A surface made largely of loops poses an awkward chemical problem: a binder must cover scattered nonpolar side chains without depriving exposed polar groups of their hydrogen-bonding partners. The target here, creatinine amidohydrolase from Clostridia, presents such a surface to a helical minibinder of 71 residues. All structures and effects on binding described below are predicted by computation, not measured.

The target sequence is MRNLFYQNWTTASRNIRESEGVLLTLGSVEEHGLHLPLGTDTILAHAFAQEICEREDMYYYPCITYGQVWSAREFESTISISPACLENYCLQAVESVMRASPRRIILYSFHNGNHKVIEEVLRTLADRGTGDHVYHMKAAGIEKKAGHILTTPLWNGSVWHAGELETSLMLYVKEELVDMKAVTTEFPPVPLLYGKKPVPWRTFIESGAFGDASAATAEKGRELFELICRELQEQIRCIKEGENYERN

The starting binder is SEEQDEADFANFQQLARAYFEQKGGATEEQIQEFLRLARQAFKDNAGLDVYERYRKLFAMQIQYFKEHGIN

Predicted starting complex, target first:
Amino acid sequence: MRNLFYQNWTTASRNIRESEGVLLTLGSVEEHGLHLPLGTDTILAHAFAQEICEREDMYYYPCITYGQVWSAREFESTISISPACLENYCLQAVESVMRASPRRIILYSFHNGNHKVIEEVLRTLADRGTGDHVYHMKAAGIEKKAGHILTTPLWNGSVWHAGELETSLMLYVKEELVDMKAVTTEFPPVPLLYGKKPVPWRTFIESGAFGDASAATAEKGRELFELICRELQEQIRCIKEGENYERN
Amino acid sequence: SEEQDEADFANFQQLARAYFEQKGGATEEQIQEFLRLARQAFKDNAGLDVYERYRKLFAMQIQYFKEHGIN
Repeated sequence: MRNLFYQNWTTASRNIRESEGVLLTLGSVEEHGLHLPLGTDTILAHAFAQEICEREDMYYYPCITYGQVWSAREFESTISISPACLENYCLQAVESVMRASPRRIILYSFHNGNHKVIEEVLRTLADRGTGDHVYHMKAAGIEKKAGHILTTPLWNGSVWHAGELETSLMLYVKEELVDMKAVTTEFPPVPLLYGKKPVPWRTFIESGAFGDASAATAEKGRELFELICRELQEQIRCIKEGENYERN
Repeated sequence: SEEQDEADFANFQQLARAYFEQKGGATEEQIQEFLRLARQAFKDNAGLDVYERYRKLFAMQIQYFKEHGIN
């Protein structure tokens, strides 16, 4: 069992010290259309944490569930934490974990809205001189790499929110929380200022789900899950190689 | 209306071009060929809900990728 949440403190402390490190994940409580639960990002972050820690001899804490959700925050029941609040929360969590002397601490967010906050945490730790073995990993380039698996387009070439990709992952990871009878298809016009300034999603998408999630399957979810796991393992490999170069 | 249909197809064109860019490897000639076929298919599906019409066009685009080795 790689989940520290279920271990007593002496067992957890020993496991952390004897392993390759600690994974600390971030999620969100965010609208995901009519067919996926608010906890989709958190559920998926947990599923990836469980698998990656098994493969990489690491341990993980429970997900930091409330994230930064600027784009979707105007949909009812979505919870958004300010970047400053989330940064401070994450910083304190990381500093607490450091007292167990892990070989490394890796931050991973399935929810994209947390990435800049994680970058600021790392900069703050660097400024304090305490972040030598604290890293941020991402599954980069999934938009293109998933193209062999997906059979519907990403909205505007890059947005997969609550669409085929996420729905397929959830059908694989937590099928009982997916209501395929409630799926929608929505491809709104791209707002003229999209990419030039922040545009709230509530102003241009009705359902909150981009694209055509009706094409999602558990089989696609399994393939996407493995693809993302391989990308995360590559990130961990790069981190370890970078450490070796710095020691030499 | 005709005005709405033109706006709806213009939106599709933007999304379809983004999809070609997502895949990579398509020539402008291929993109224009597909958009010509898509315009005719869009007209043939008049009366359907706009997103149902888009679903049909994206299915055509996927088939176009397969037939032309666009990955």

Every residue mentioned with a number above 140 belongs to the target, and all others to the binder. The binder's first helix runs along the target from Gly147 to Asn156 and also reaches Phe187, Pro189 and Val190. Its third helix meets Thr151, Pro153, Thr185 to Phe187, and Asp212. Each round is compared with the baseline, the best design up to that point.

In the first round, Phe58Ala is predicted to bind more weakly. Phe58, on the third helix, rests against the target's Pro153 and Phe187. The alanine variant cannot be placed reliably on the target, so its contacts are unknown, although a methyl group would offer little in exchange for the ring.

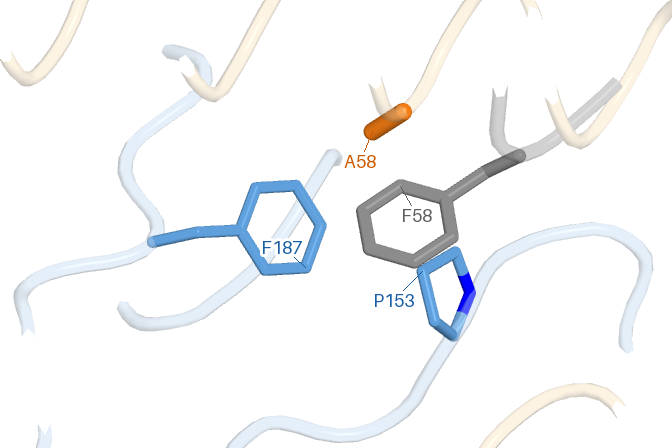
Phe58Ala beside Pro153 and Phe187, with the old side chain in gray, the new one in orange and target residues in blue. Each close-up shows one of several predicted models, with close polar atoms joined by dashes; some don't hold up in repeat predictions, and the text doesn't count them.

With Tyr51Asn, predicted binding is much stronger. The tyrosine, also on the third helix, lies across Thr185, Glu186 and Phe187. Asparagine keeps touching the first two and forms a hydrogen bond to the Phe187 backbone, while the binder's Leu15 gains contact with Trp155 and Asn156. A short amide seems to suit this exposed main chain better than a bulky ring. The variant becomes the baseline.

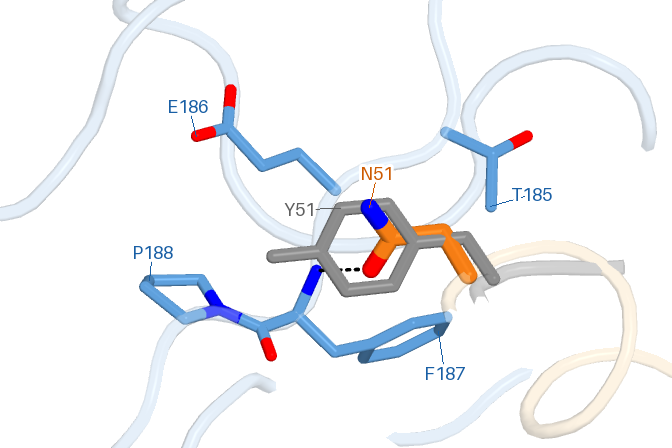
Tyr51Asn with the target stretch from Thr185 to Pro188.

Leu15Ala + Gln22Arg + Arg55Lys sends computed binding sharply down. In the baseline, Leu15 touches Trp155 and Asn156, Gln22 hydrogen bonds to the Leu154 backbone, and Arg55 lies against Asp212. No dependable binding geometry emerges for the variant. Shortening the leucine could remove useful nonpolar surface, but the three effects cannot be separated.

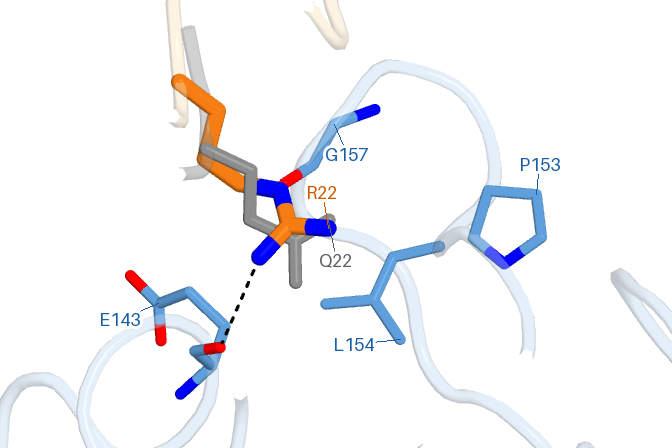
Gln22Arg near the target's Glu143, Pro153, Leu154 and Gly157.

The fourth round, Tyr19Phe + Glu21Asp + Arg55Lys + Ile62Leu, is expected to enhance affinity. On the first helix, Phe19 covers Thr151 and Thr152 as well as the Pro153 that tyrosine touched, while position 21 still only grazes Lys144. On the third, Lys55 stays against Asp212 and adds a hydrogen bond to Ser214, and Leu62 settles on Thr151 where isoleucine had no lasting contact. The binder's Gln22 and Lys23 gain backbone hydrogen bonds to Thr152 and Leu150, respectively, although contacts with Asn156 and Val190 are lost. A closer fit around Thr151 plausibly helps, but no single substitution can take the credit. All four are carried forward.

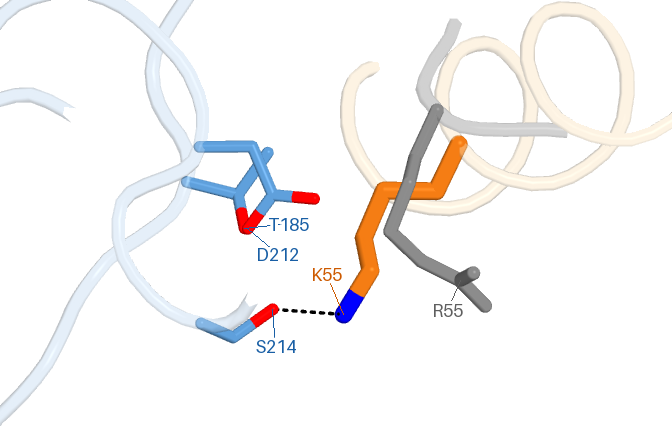
Arg55Lys with the target's Thr185, Asp212 and Ser214.

Asp21Pro lowers computed binding. The aspartate only brushes Lys144 and proline has no persistent partner, so the contacts explain little. Proline lacks the backbone NH that a helix needs, and it may distort the segment carrying Phe19, Gln22 and Lys23.

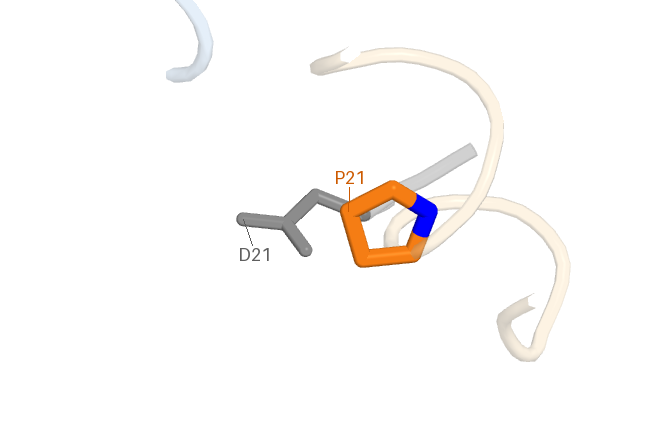
Asp21Pro, with no target residue close enough to be drawn.

For Asn11His + Gln22Met + Leu62Ile, predicted binding is essentially unchanged. His11 preserves asparagine's hydrogen bond to the Phe187 backbone and its contact with Pro189, and adds a bond to the Pro188 backbone. Met22 exchanges glutamine's hydrogen bonds for packing against Gly147 and Leu150, still touching Leu154. Ile62 remains on Thr151. The exchanges may each be neutral or may cancel, and the baseline stands.

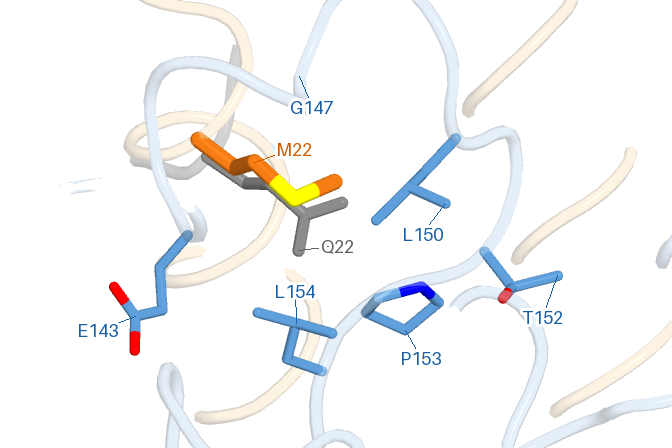
Gln22Met among target residues including Gly147, Leu150, Thr152 and Leu154.

Lys55Asn is expected to reduce affinity. Asparagine hydrogen bonds to Thr185 and Asp212, but gives up lysine's packing on Asp212 and its bond to Ser214. The likely cost is the loss of a long, positively charged side chain beside a carboxylate, which neutral hydrogen bonds do not repay.

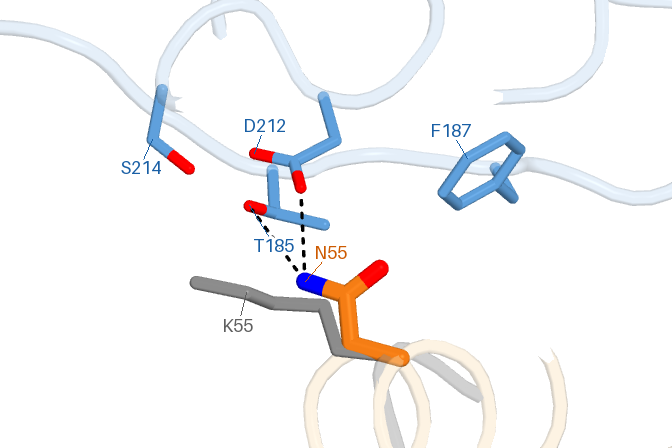
Lys55Asn with the target's Thr185, Phe187, Asp212 and Ser214.

Phe58Asn leaves computed binding about where it was. The ring's contacts with Pro153 and Phe187 give way to a hydrogen bond with the Thr151 backbone. Read alongside the alanine variant, which arose from an earlier baseline, this suggests that position 58 needs to engage the target but can do so through either packing or a polar bond. Phenylalanine is retained.

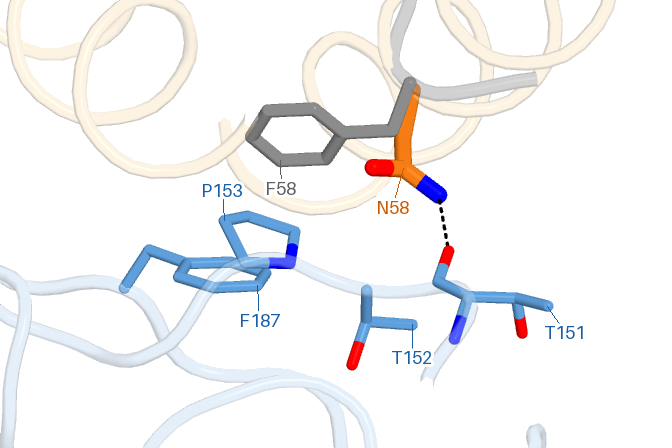
Phe58Asn beside the target's Thr151, Thr152, Pro153 and Phe187.

In the ninth round, Gln22Val is predicted to bind more weakly. Glutamine bonds to the backbone of Thr152 and Leu154 and lies against the latter, whereas valine touches only Gly147. Methionine also lacks those bonds yet was tolerated in combination, so valine's problem is probably its short reach, perhaps compounded by the poor fit of a β-branched residue in a helix.

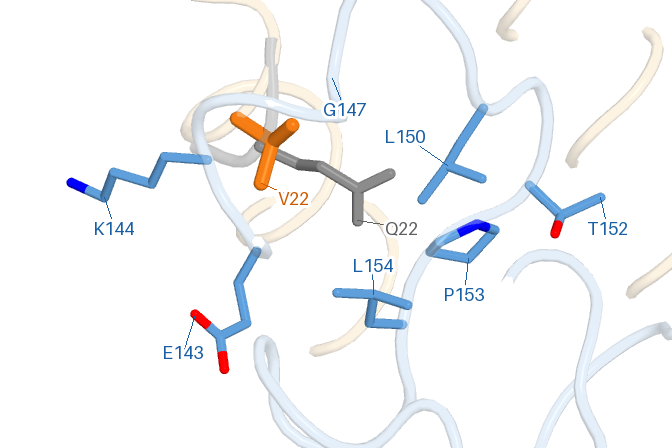
Gln22Val with target residues including Gly147, Leu150, Thr152 and Leu154.

Phe9Trp + Ala18Asp + Gln22Met is predicted to bind more tightly. All three lie on the first helix, though position 9 has no regular contact with the target before or after. Where alanine scarcely reaches Gly157, Asp18 lies against it and hydrogen bonds to its backbone. Met22 again trades hydrogen bonds for a position among Gly147, Leu150 and Leu154. The new aspartate bond is an attractive explanation, since methionine brought no net gain in its earlier combination, but it is not tested alone. The three substitutions enter the baseline.

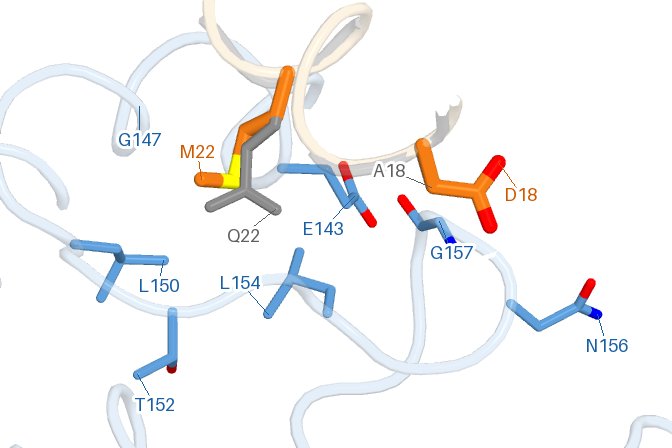
Gln22Met and Ala18Asp with target residues including Gly147, Leu150, Leu154 and Gly157.

Gln30Met + Gln32Glu + Asp44Glu makes no appreciable difference to predicted binding. These positions lie on the second helix, and neither the old nor the new side chains engage the target.

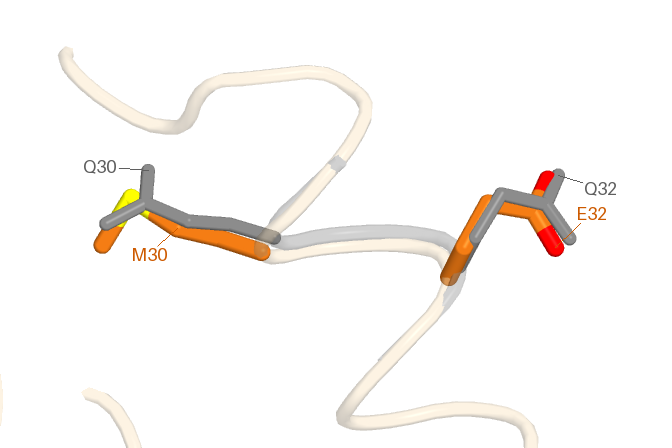
Gln30Met and Gln32Glu, with no target residue near enough to show.

With Met22Arg + Lys23Leu + Tyr54Glu, predicted binding is far weaker. Arg22 finds backbone hydrogen bonds at Leu150 and Thr152 but leaves Leu154. Leu23 still touches Gly147, yet cannot reproduce lysine's bonds to the backbone of Gly147 and Leu150. Glu54 puts a charge against Phe187 in place of an aromatic ring, and the nearby Asn51 loses both its Glu186 contact and its bond to Phe187. Both binding helices are disturbed, so the blame cannot be narrowed to one substitution.

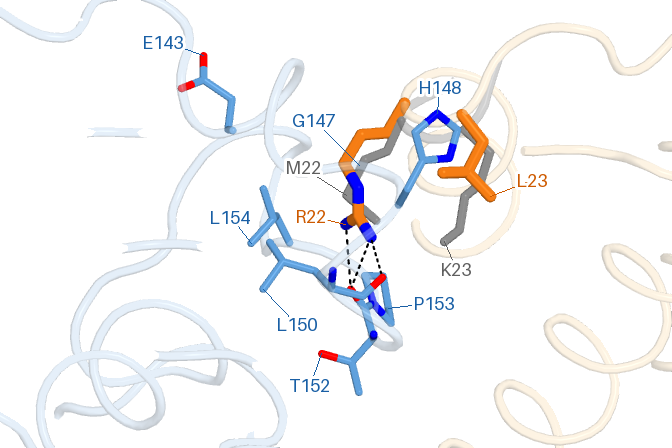
Met22Arg and Lys23Leu with target residues including Gly147, Leu150, Thr152 and Leu154.

After Ser1Gly + Glu29Ala + Asp44Glu, computed binding holds level. The amino terminus and these second-helix positions stay clear of the target in both designs.

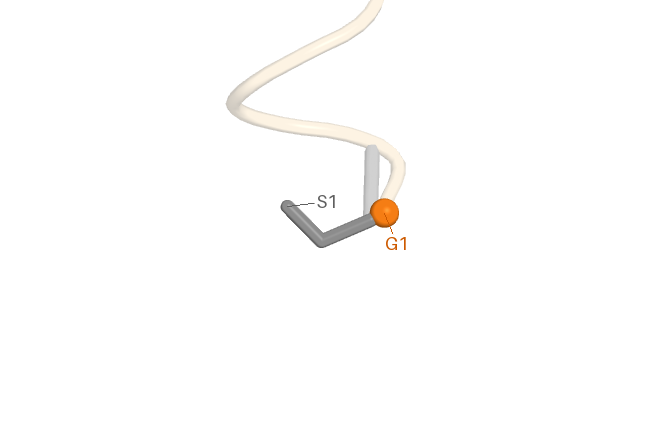
Ser1Gly, with no target residue within drawing distance.

Asp21Gln + Met22Gln + Val50Arg + Leu62Asn is predicted to bind about as tightly as the baseline. Gln21 grazes Lys144 as aspartate does, and Arg50 just reaches Pro189, where valine had no stable partner. Gln22 recovers its backbone bonds to Thr152 and Leu154 at the expense of methionine's wider packing. Asn62 keeps contact with Thr151 and bonds to its backbone. Polar and nonpolar solutions again appear comparable, and the baseline is kept.

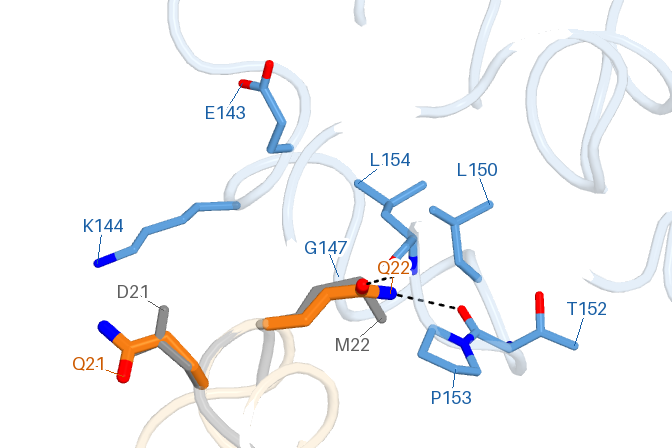
Met22Gln and Asp21Gln with target residues including Lys144, Gly147, Thr152 and Leu154.

Asn11Ile + Phe19Met + Lys23His + Asn51Tyr is expected to reduce affinity greatly. Ile11 and Tyr51 keep touching the target, but both forfeit hydrogen bonds to the Phe187 backbone, and position 51 also loses one to Thr185. His23 bonds to Gly147 but not Leu150. Met19 covers the same residues as phenylalanine, while the binder's Met22 slips off Leu154. The result agrees with the second round's preference for asparagine at 51, although the other substitutions may contribute.

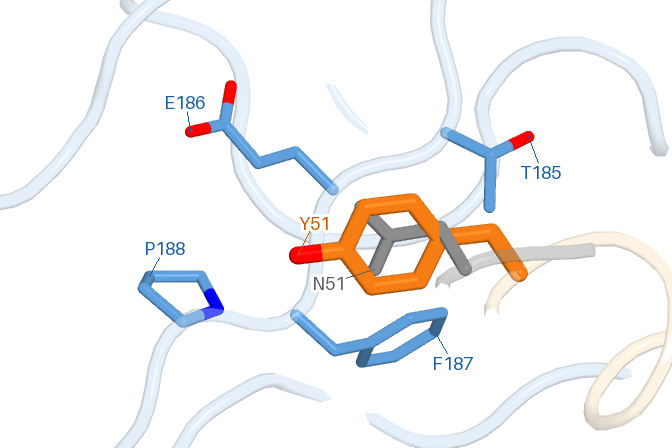
Asn51Tyr with the target's Thr185, Glu186, Phe187 and Pro188.

Asp49Glu has no clear effect on predicted binding. Neither side chain at this loop position maintains contact with the target. The binder's Asn51 loses its bond to the Thr185 backbone, which suggests that this particular bond is dispensable.

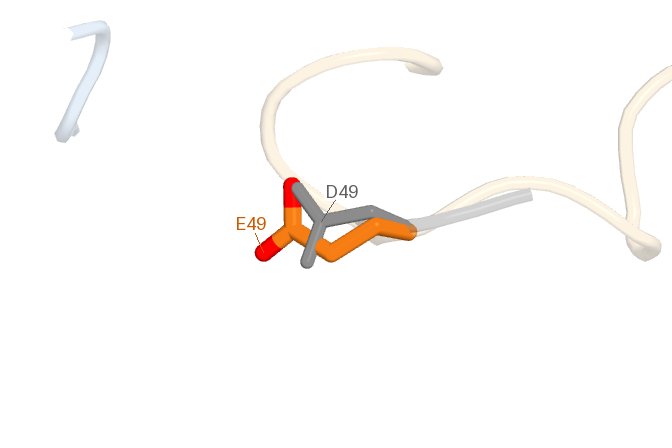
Asp49Glu, with no target residue close enough to appear.

For Gln14Val + Phe19Leu + Leu62Tyr + Asn71Asp, computed binding goes down steeply. Position 14 has no sustained contact in either design. Leu19 keeps Thr152 and Pro153 but loses Thr151, and Met22 again leaves Leu154. Tyr62 remains on Thr151, and the terminal Asp71 rests on His148, which asparagine only skims. A smaller residue at 19 and a bulkier one at 62 may spoil the fit around Thr151, but these modest contact changes do not fully explain so large a loss.

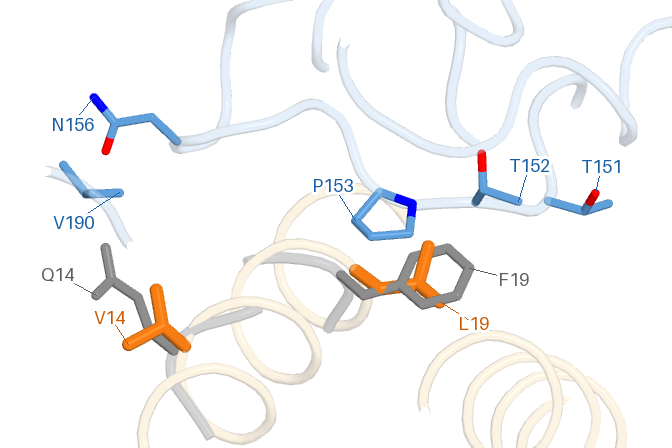
Phe19Leu and Gln14Val with the target's Thr151, Thr152, Pro153, Asn156 and Val190.

The best design overall is the baseline from the tenth round, carrying Phe9Trp + Ala18Asp + Tyr19Phe + Glu21Asp + Gln22Met + Tyr51Asn + Arg55Lys + Ile62Leu. It is predicted to bind much more tightly than the starting design, with a confidently modelled interface.

Its sequence is SEEQDEADWANFQQLARDFFDMKGGATEEQIQEFLRLARQAFKDNAGLDVNERYKKLFAMQLQYFKEHGIN

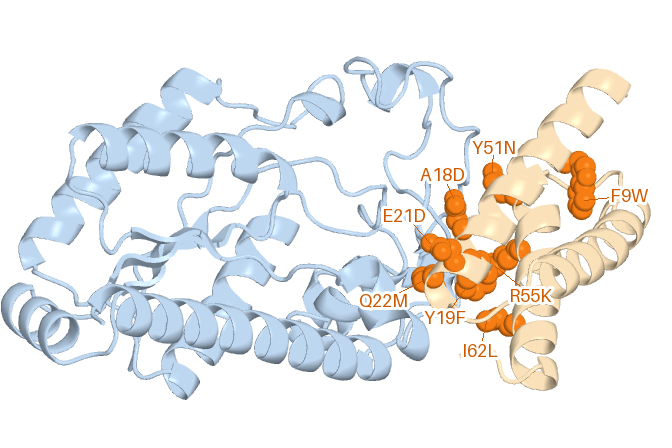
The final complex, with the target in pale blue, the binder in pale orange and the side chains that differ from the start as orange spheres.

The predictions favor a binder that pairs the target's exposed backbone with polar side chains and covers the nonpolar groups between. The clearest preference is for asparagine over tyrosine at position 51, bonding to the Phe187 main chain. Asn11 bonds to the same residue, Asp18 to Gly157, and Lys23 to Gly147 and Leu150, though their individual contributions are not isolated. Leu15 and Tyr54 cover Phe187, Phe19 spans Thr151 to Pro153, and position 55 favors a long cationic residue beside Asp212. Position 22 accepts methionine or glutamine, both long enough to reach Leu154. Position 58 accepts phenylalanine or asparagine, and 62 tolerates leucine, isoleucine or asparagine against Thr151.

The predictions argue against proline at 21, valine at 22, asparagine at 55, alanine at 58, and combinations that strip the backbone hydrogen bonds made by positions 11, 23 and 51. The second-helix substitutions tried offer no computed gain, leaving the first and third helices to carry the interface.